The flagellar secretion chaperone FliS poses a problem of mixed chemistry: its largely helical surface sets hydrophobic side chains among charged ones. A binder, here a nanobody, has to cover the former without stranding the latter away from water or a partner.

Target sequence: MQEGKEMQPNAYQAYQENQVKTADRPRLVVMLYEEAIRYLKEAVQAFKEGDHERKGERLVFGMEVISELLASLDTEAGGEIAKNLKGLYTYMLQRLVLADAEGDPEKVQEVISLLQELLEAWKEVSHRR

Starting nanobody: EVQLVESGGGVVQPGGSLRLSCAASGFTGIGSLMYWYRQAAGIERELIAYIIGRRFTEYVDSVKGRFTISRDNSENTMYLQMNSLRAEDTGLYYCARDEKSLLGFLVNEEQLLHWGQGTLVTVSS

Modelled complex:
């Protein structure tokens, strides 16, 4: 970067930054949903196999992804959609805690089904953009 | 007020390793999405890896298998472990953080990246 030469040091840096690619946020949301669903399906399978340690681990991993989605909401700026999603993610986390405590894979399957429905909606958003 | 500070750059021989750090301070929101970029002279700044939260990572093909991104437990410091370094990895390495929520696009909130100053990595014999 040359001192005092407008074209190379500062203009070049600013030009490069304005053209930088970033991750596509709708695509990232879809990938997070798919990750959560995968972990929860693995938890259900571990339950069927009697592997309680792996079941717990996979439930925690799935809950961490859902928690990340919940933390990604700005309910003050996000309006009704953000408030509705906050309620759904909170419900899902509560159901997974109960599923673990009660040894009830049906509650895990309920959360998987809710995530799958939302995933289809997110894929529509990602596809259009 | 908000700052991203990269560190850990230096001079290393081909095949060597470096670990870069990106320390975040002053952010009030949850910035789940953080990135590593690099820029060689005369080339556009290139996205090389990103991490969401603690677990979800993606890498460009040219660094996959050689570079590993991670975050500490507080999520305030992100790392880039660079192994098997090559001459073409030489450049200025930047971290970036999305200051807006990941789901902000639902209400047409534009993405806004905050950048660090960069740390220089030189791979030379």
């Amino acid at each position: 970067m040359q001192e005092g030469k407008e074209m190379q040091p500062n203009a070049y840096q600013a030009y490069q930054e304005n053209q930088v690619k970033t991750a596509d946020r709708p695509r990232l949301v879809v990938m997070l949903y798919e990750e959560a669903i995968r972990y929860l399906k693995e938890a259900v399978q571990a339950f069927k196999e009697g592997d309680h340690e792996r079941k717990g681990e996979r439930l925690v991993f799935g809950m961490e992804v859902i928690s990340e989605l919940l933390a990604s909401l700005d309910t003050e700026a996000g309006g009704e959609i953000a408030k509705n999603l906050k309620g759904l993610y909170t419900y899902m986390l509560q159901r997974l805690v109960l599923a673990d405590a009660e040894g009830d894979p049906e509650k895990v399957q309920e959360v998987i089904s809710l995530l799958q429905e939302l995933l289809e909606a997110w894929k529509e958003v990602s596809h259009r953009r | 007020e908000v700052q991203l500070v990269e560190s850990g750059g230096g001079v290393v021989q081909p095949g060597g390793s470096l670990r870069l750090s990106c320390a975040a301070s002053g952010f009030t929101g949850i910035g789940s999405l953080m990135y590593w970029y690099r820029q060689a002279a005369g080339i556009e700044r290139e996205l090389i890896a990103y991490i969401i939260g603690r677990r979800f990572t993606e890498y460009v093909d040219s660094v996959k298998g050689r570079f590993t991104i991670s975050r500490d437990n507080s999520e305030n410091t992100m790392y880039l472990q660079m192994n098997s370094l090559r001459a073409e990895d030489t450049g200025l390495y930047y971290c970036a953080r999305d200051e807006k929520s990941l789901l902000g696009f639902l209400v047409n909130e534009e993405q806004l990246l905050h950048w660090g100053q960069g740390t220089l990595v030189t791979v030379s014999s």

All structures and outcomes here are computed predictions, and real binding may differ. Each trial mutates the parent, meaning the best nanobody so far.

## Trial 1: Position 56

What does Phe56Val, in CDR2, do?

Prediction: The modelled interface improves, and Val56 is kept. The starting nanobody cannot be placed reliably, whereas the mutant rests Val56 against target Leu32 and Glu35. A compact side chain may fit better here, though there are no dependable earlier contacts for comparison.

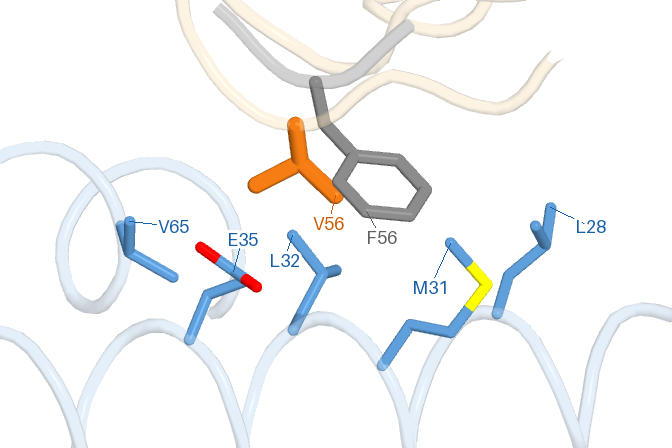
Phe56Val, with the old side chain gray, the new one orange, and target residues including Leu32 and Glu35 blue. Here and below, any dashes link polar atoms that lie close in one sampled model; the text counts only contacts that most of the models share.

## Trial 2: Position 111

What follows from shortening a CDR3 amide with Gln111Asn?

Prediction: The modelled interface deteriorates, so Gln111 stays. Glutamine hydrogen-bonds to target Thr22 and lies against Arg25. Asparagine bonds to that arginine instead, and binder Asp98 gains a salt bridge to it. Reaching target Thr22 seems to be worth more.

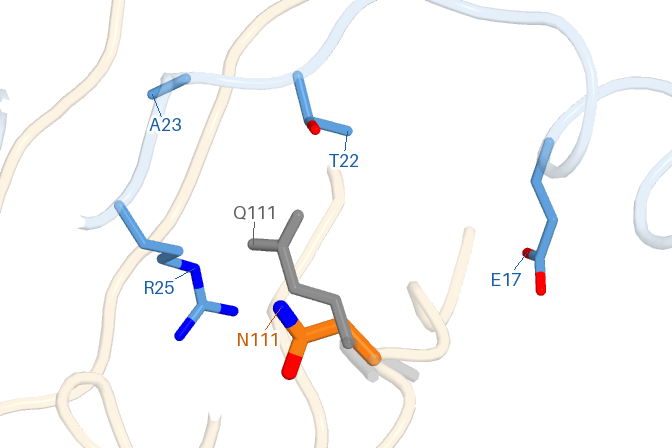
Gln111Asn with target Thr22 and Arg25.

## Trial 3: Position 32

How does Ser32Thr fare in CDR1?

Prediction: The modelled interface deteriorates, and the parent stands. Serine hydrogen-bonds to target Glu68, which threonine only grazes. The added methyl group may keep the hydroxyl from lining up with the carboxylate.

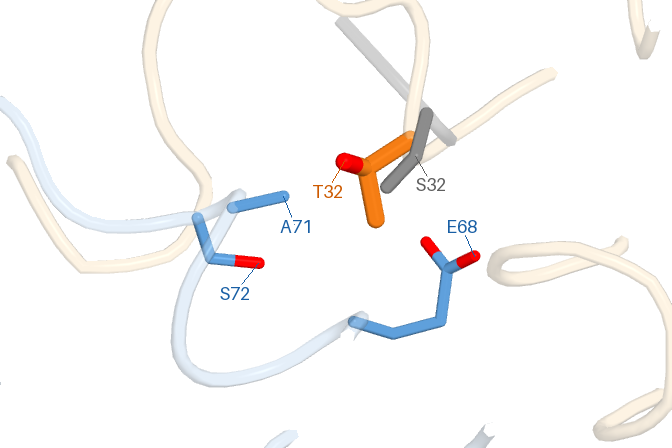
Ser32Thr with target Glu68, Ala71 and Ser72.

## Trial 4: Positions 58 and 109

What happens when Glu58Asp in CDR2 accompanies Glu109Tyr in CDR3?

Prediction: Together they make the modelled interface deteriorate, and neither is kept. Asp58 preserves the salt bridge to target Arg27 and the contact with Met31. Tyr109 removes a negative charge near target Asp74, but also loses a backbone hydrogen bond to target Arg25 and finds no lasting partner. Binder Gln111 stops packing against that arginine. These losses may outweigh gains at binder Asp98 and Leu102, but neither mutation can be blamed alone.

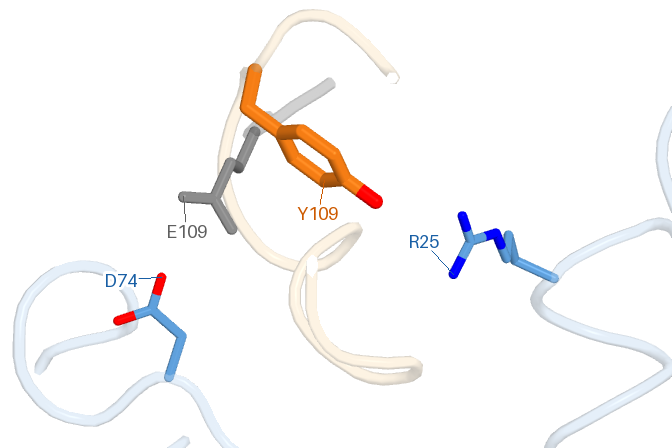
Glu109Tyr with target Arg25 and Asp74.

## Trial 5: Position 53

What comes of adding a CDR2 side chain through Gly53Ile?

Prediction: The modelled interface deteriorates, leaving the parent unchanged. Glycine merely brushes target Glu68, while isoleucine packs against both it and Val65. However, binder Val56 leaves target Leu32, and binder Leu103 loses its backbone hydrogen bond with target Ser72. The extra bulk probably disturbs the fit elsewhere.

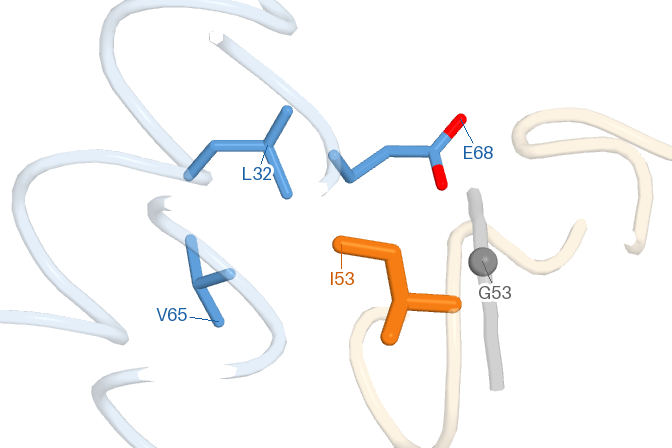
Gly53Ile with target Leu32, Val65 and Glu68.

## Trial 6: Positions 35 and 106

How does the design respond to Tyr35Phe in CDR1 with Leu106Ile in CDR3?

Prediction: The modelled interface deteriorates sharply, and both are dropped. In the parent, Tyr35 lies against target Thr22 and Leu106 against target Trp122. The mutant has no reliable placement, so contacts cannot show whether the missing hydroxyl, the altered branching or both are responsible.

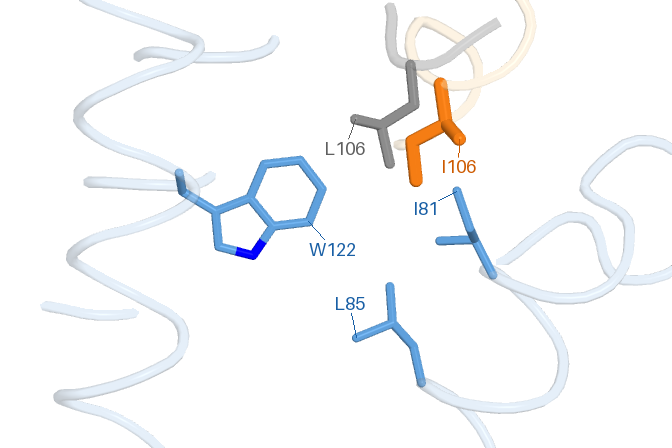
Leu106Ile with target Ile81, Leu85 and Trp122.

## Trial 7: Positions 53 and 103

What do two new rings, Gly53His in CDR2 and Leu103Phe in CDR3, bring?

Prediction: The modelled interface improves, making this the parent. His53 goes beyond glycine's light touch to meet target Glu64, Val65 and Glu68, though binder Arg55 loses target Phe61 and Glu64. Phe103 retains leucine's packing with target Val29, Ser72, Leu73 and Trp122 and adds Leu69, giving up the backbone bond to Ser72. It plausibly fills this hydrophobic pocket better, but this trial alone cannot divide the credit.

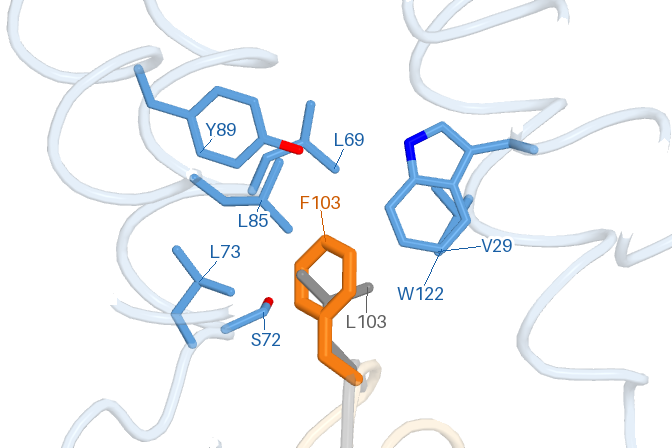
Leu103Phe with target Val29, Leu69, Leu73 and Trp122.

## Trial 8: Position 31

What is the effect of Gly31Leu in CDR1?

Prediction: The modelled interface deteriorates, so Gly31 remains. Neither residue touches the target consistently, and the contacts leave the result unexplained.

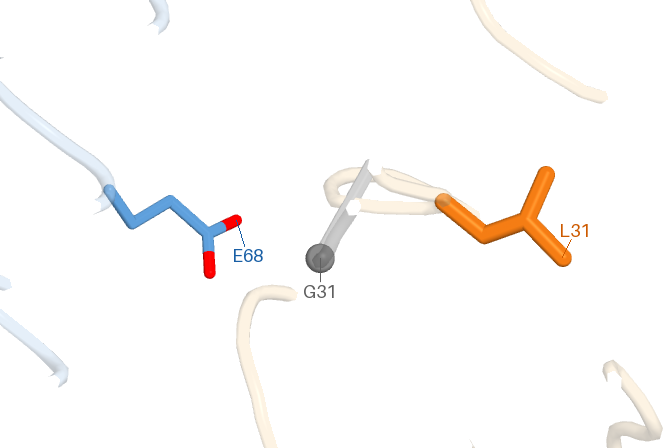
Gly31Leu with target Glu68.

## Trial 9: Position 53

What does His53Gly do with binder Phe103 in place?

Prediction: The modelled interface improves, and glycine is carried forward. Histidine's packing disappears, but binder Arg55 regains target Phe61 and its salt bridge with Glu64, while binder Ile30 meets target Asp74. Like isoleucine, histidine apparently costs its neighbours more than it contributes. The new parent differs from the trial 1 design only by Leu103Phe, which isolates that mutation as a gain.

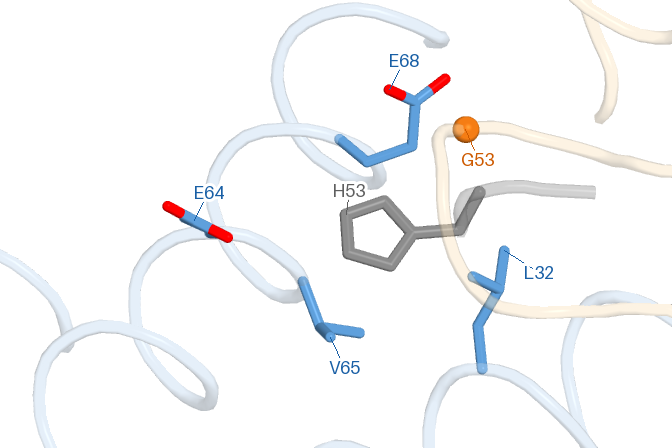
His53Gly with target Glu64, Val65 and Glu68.

## Trial 10: Position 55

Where does Arg55Gly, in CDR2, lead?

Prediction: The modelled interface deteriorates, and arginine is retained. Its long side chain lies against target Tyr39 and Phe61 and pairs its charge with Glu64, whereas glycine holds no contact. Binder Arg54 takes over target Phe61, apparently without making up the loss.

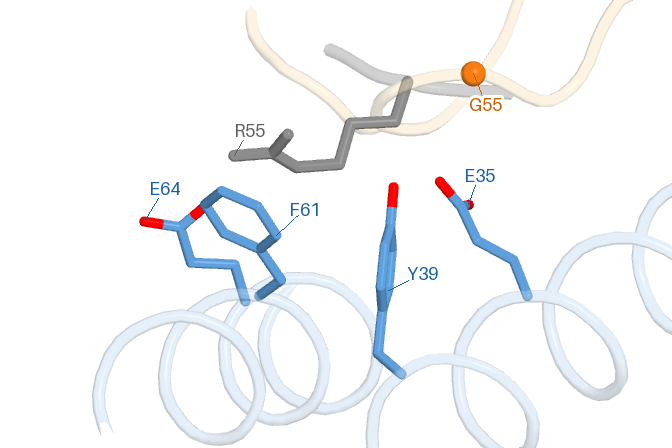
Arg55Gly with target Tyr39, Phe61 and Glu64.

## Trial 11: Position 50

How does Tyr50Thr in CDR2 compare with the parent?

Prediction: With threonine the modelled interface deteriorates, so Tyr50 stays. The ring covers target Ala23 and Leu28, which threonine seems too short to reach. Binder Tyr35 also loses its packing against target Thr22 and its bond to the Ala23 backbone, suggesting that Tyr50 supports nearby contacts.

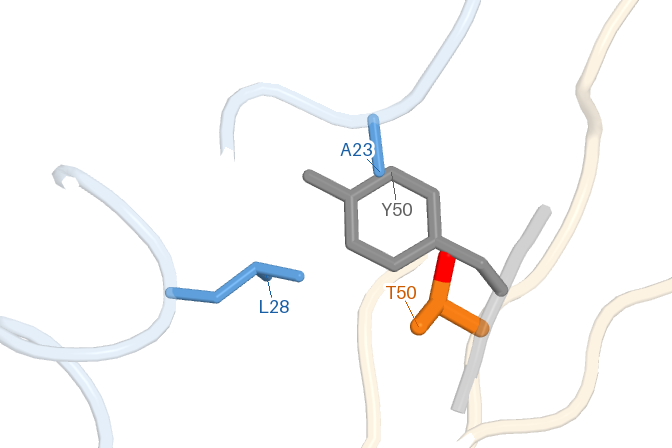
Tyr50Thr with target Ala23 and Leu28.

## Trial 12: Position 112

What results from Leu112Phe in CDR3?

Prediction: The modelled interface is essentially unchanged, and the parent keeps leucine. Neither side chain engages the target steadily, which probably explains the indifference.

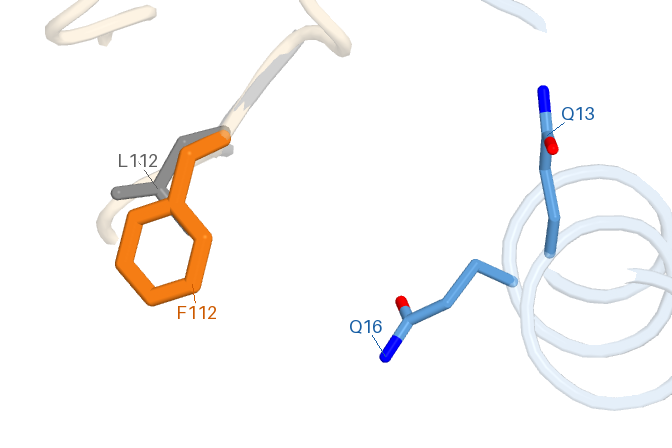
Leu112Phe with target Gln13 and Gln16.

## Trial 13: Position 103

What does Phe103Val do in CDR3?

Prediction: The modelled interface deteriorates greatly, and Phe103 stays. Phenylalanine touches target Val29, Leu69, Ser72, Leu73, Leu85 and Trp122, while valine reaches only Leu73 and Trp122. Taken with the leucine variant, this suggests that the pocket needs a side chain large enough to fill it.

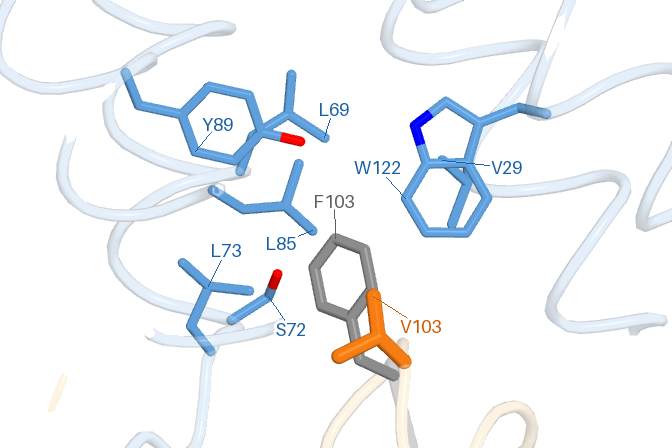
Phe103Val with target Val29, Leu69, Leu73, Leu85 and Trp122.

## Trial 14: Positions 102 and 112

How do Leu102His and Leu112His act together in CDR3?

Prediction: The modelled interface deteriorates, and neither is adopted. Leu102 nestles among target Arg25, Leu28, Val29 and Ser72. His102 instead meets target Leu73 and hydrogen-bonds to Asp74, while position 112, previously free, skims target Glu17. The whole nanobody shifts, gaining some contacts but separating its Leu33 from target Leu28. A polar ring may suit Leu102's niche poorly, although the two mutations are not tested separately.

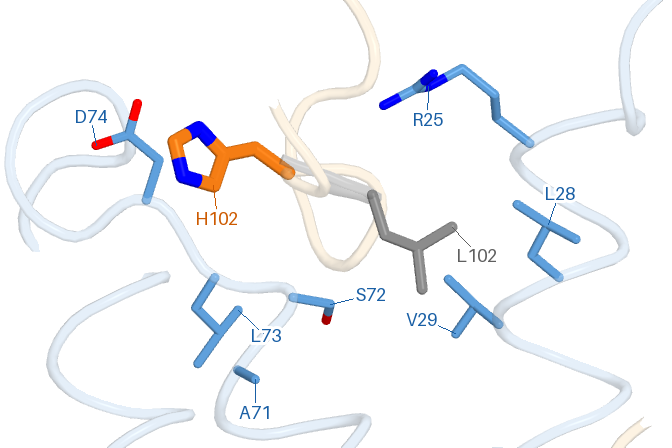
Leu102His with target Leu28, Val29, Leu73 and Asp74.

## Trial 15: Position 29

What follows from Gly29Leu in CDR1?

Prediction: The modelled interface improves, and Leu29 is kept. Glycine has no stable contact and leucine scarcely reaches target Glu68, so the benefit is probably indirect. That glutamate gains hydrogen bonds from the backbones of binder Gly31 and Gly53 and a salt bridge with framework Arg71. These appear to outweigh losses that include its bond to binder Ser32.

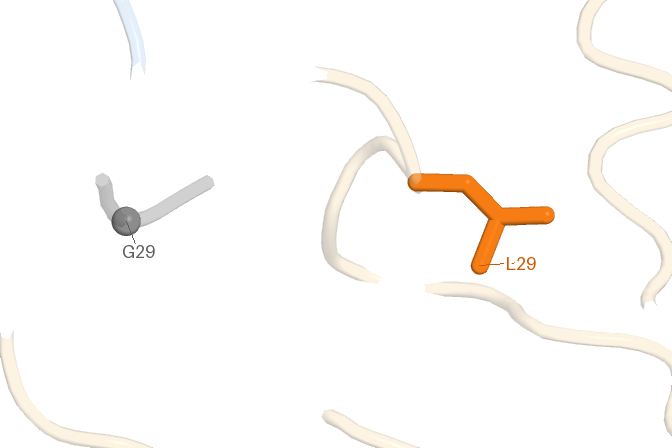
Gly29Leu, with the old binder overlaid on the new pose and no target residue near enough to draw.

## The resulting design

The best design overall carries Gly29Leu, Phe56Val and Leu103Phe. Its interface is predicted with confidence and is greatly improved over the start.

Final nanobody: EVQLVESGGGVVQPGGSLRLSCAASGFTLIGSLMYWYRQAAGIERELIAYIIGRRVTEYVDSVKGRFTISRDNSENTMYLQMNSLRAEDTGLYYCARDEKSLFGFLVNEEQLLHWGQGTLVTVSS

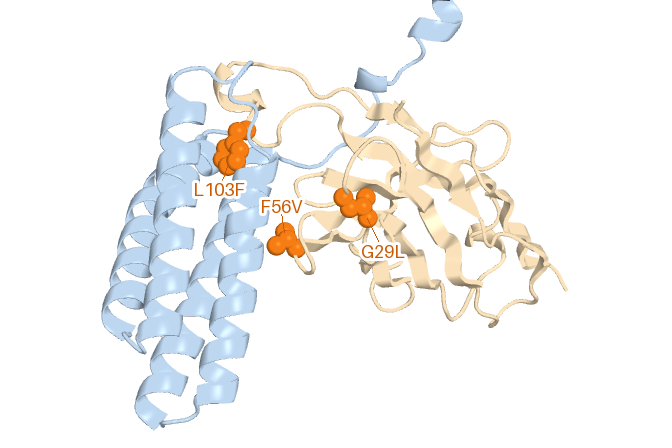
The final complex, with the target pale blue, the binder pale orange, and the side chains from Gly29Leu, Phe56Val and Leu103Phe as orange spheres.

The predictions favor a hydrophobic CDR3: a large aromatic residue at binder position 103 for the pocket around target Leu69, Leu73 and Trp122, with Leu102, Phe105 and Leu106 packed nearby. In CDR2 they favor a compact valine at 56 against target Leu32 and a tyrosine at 50 over target Ala23 and Leu28.

Around this core, the target's polar groups find partners. Binder Gln111 bonds to target Thr22, binder Tyr35 to the backbone of target Ala23, and binder Glu58 to target Arg27. Binder Arg54 and Arg55 end up engaging target Glu64 and Tyr39 respectively, while binder Gly31, Gly53 and Arg71 surround target Glu68 once position 29 is leucine.

The predictions argue against adding bulk at binder positions 31 or 53, branching at 32, shortening 50, 55, 103 or 111, and combining Tyr35Phe with Leu106Ile.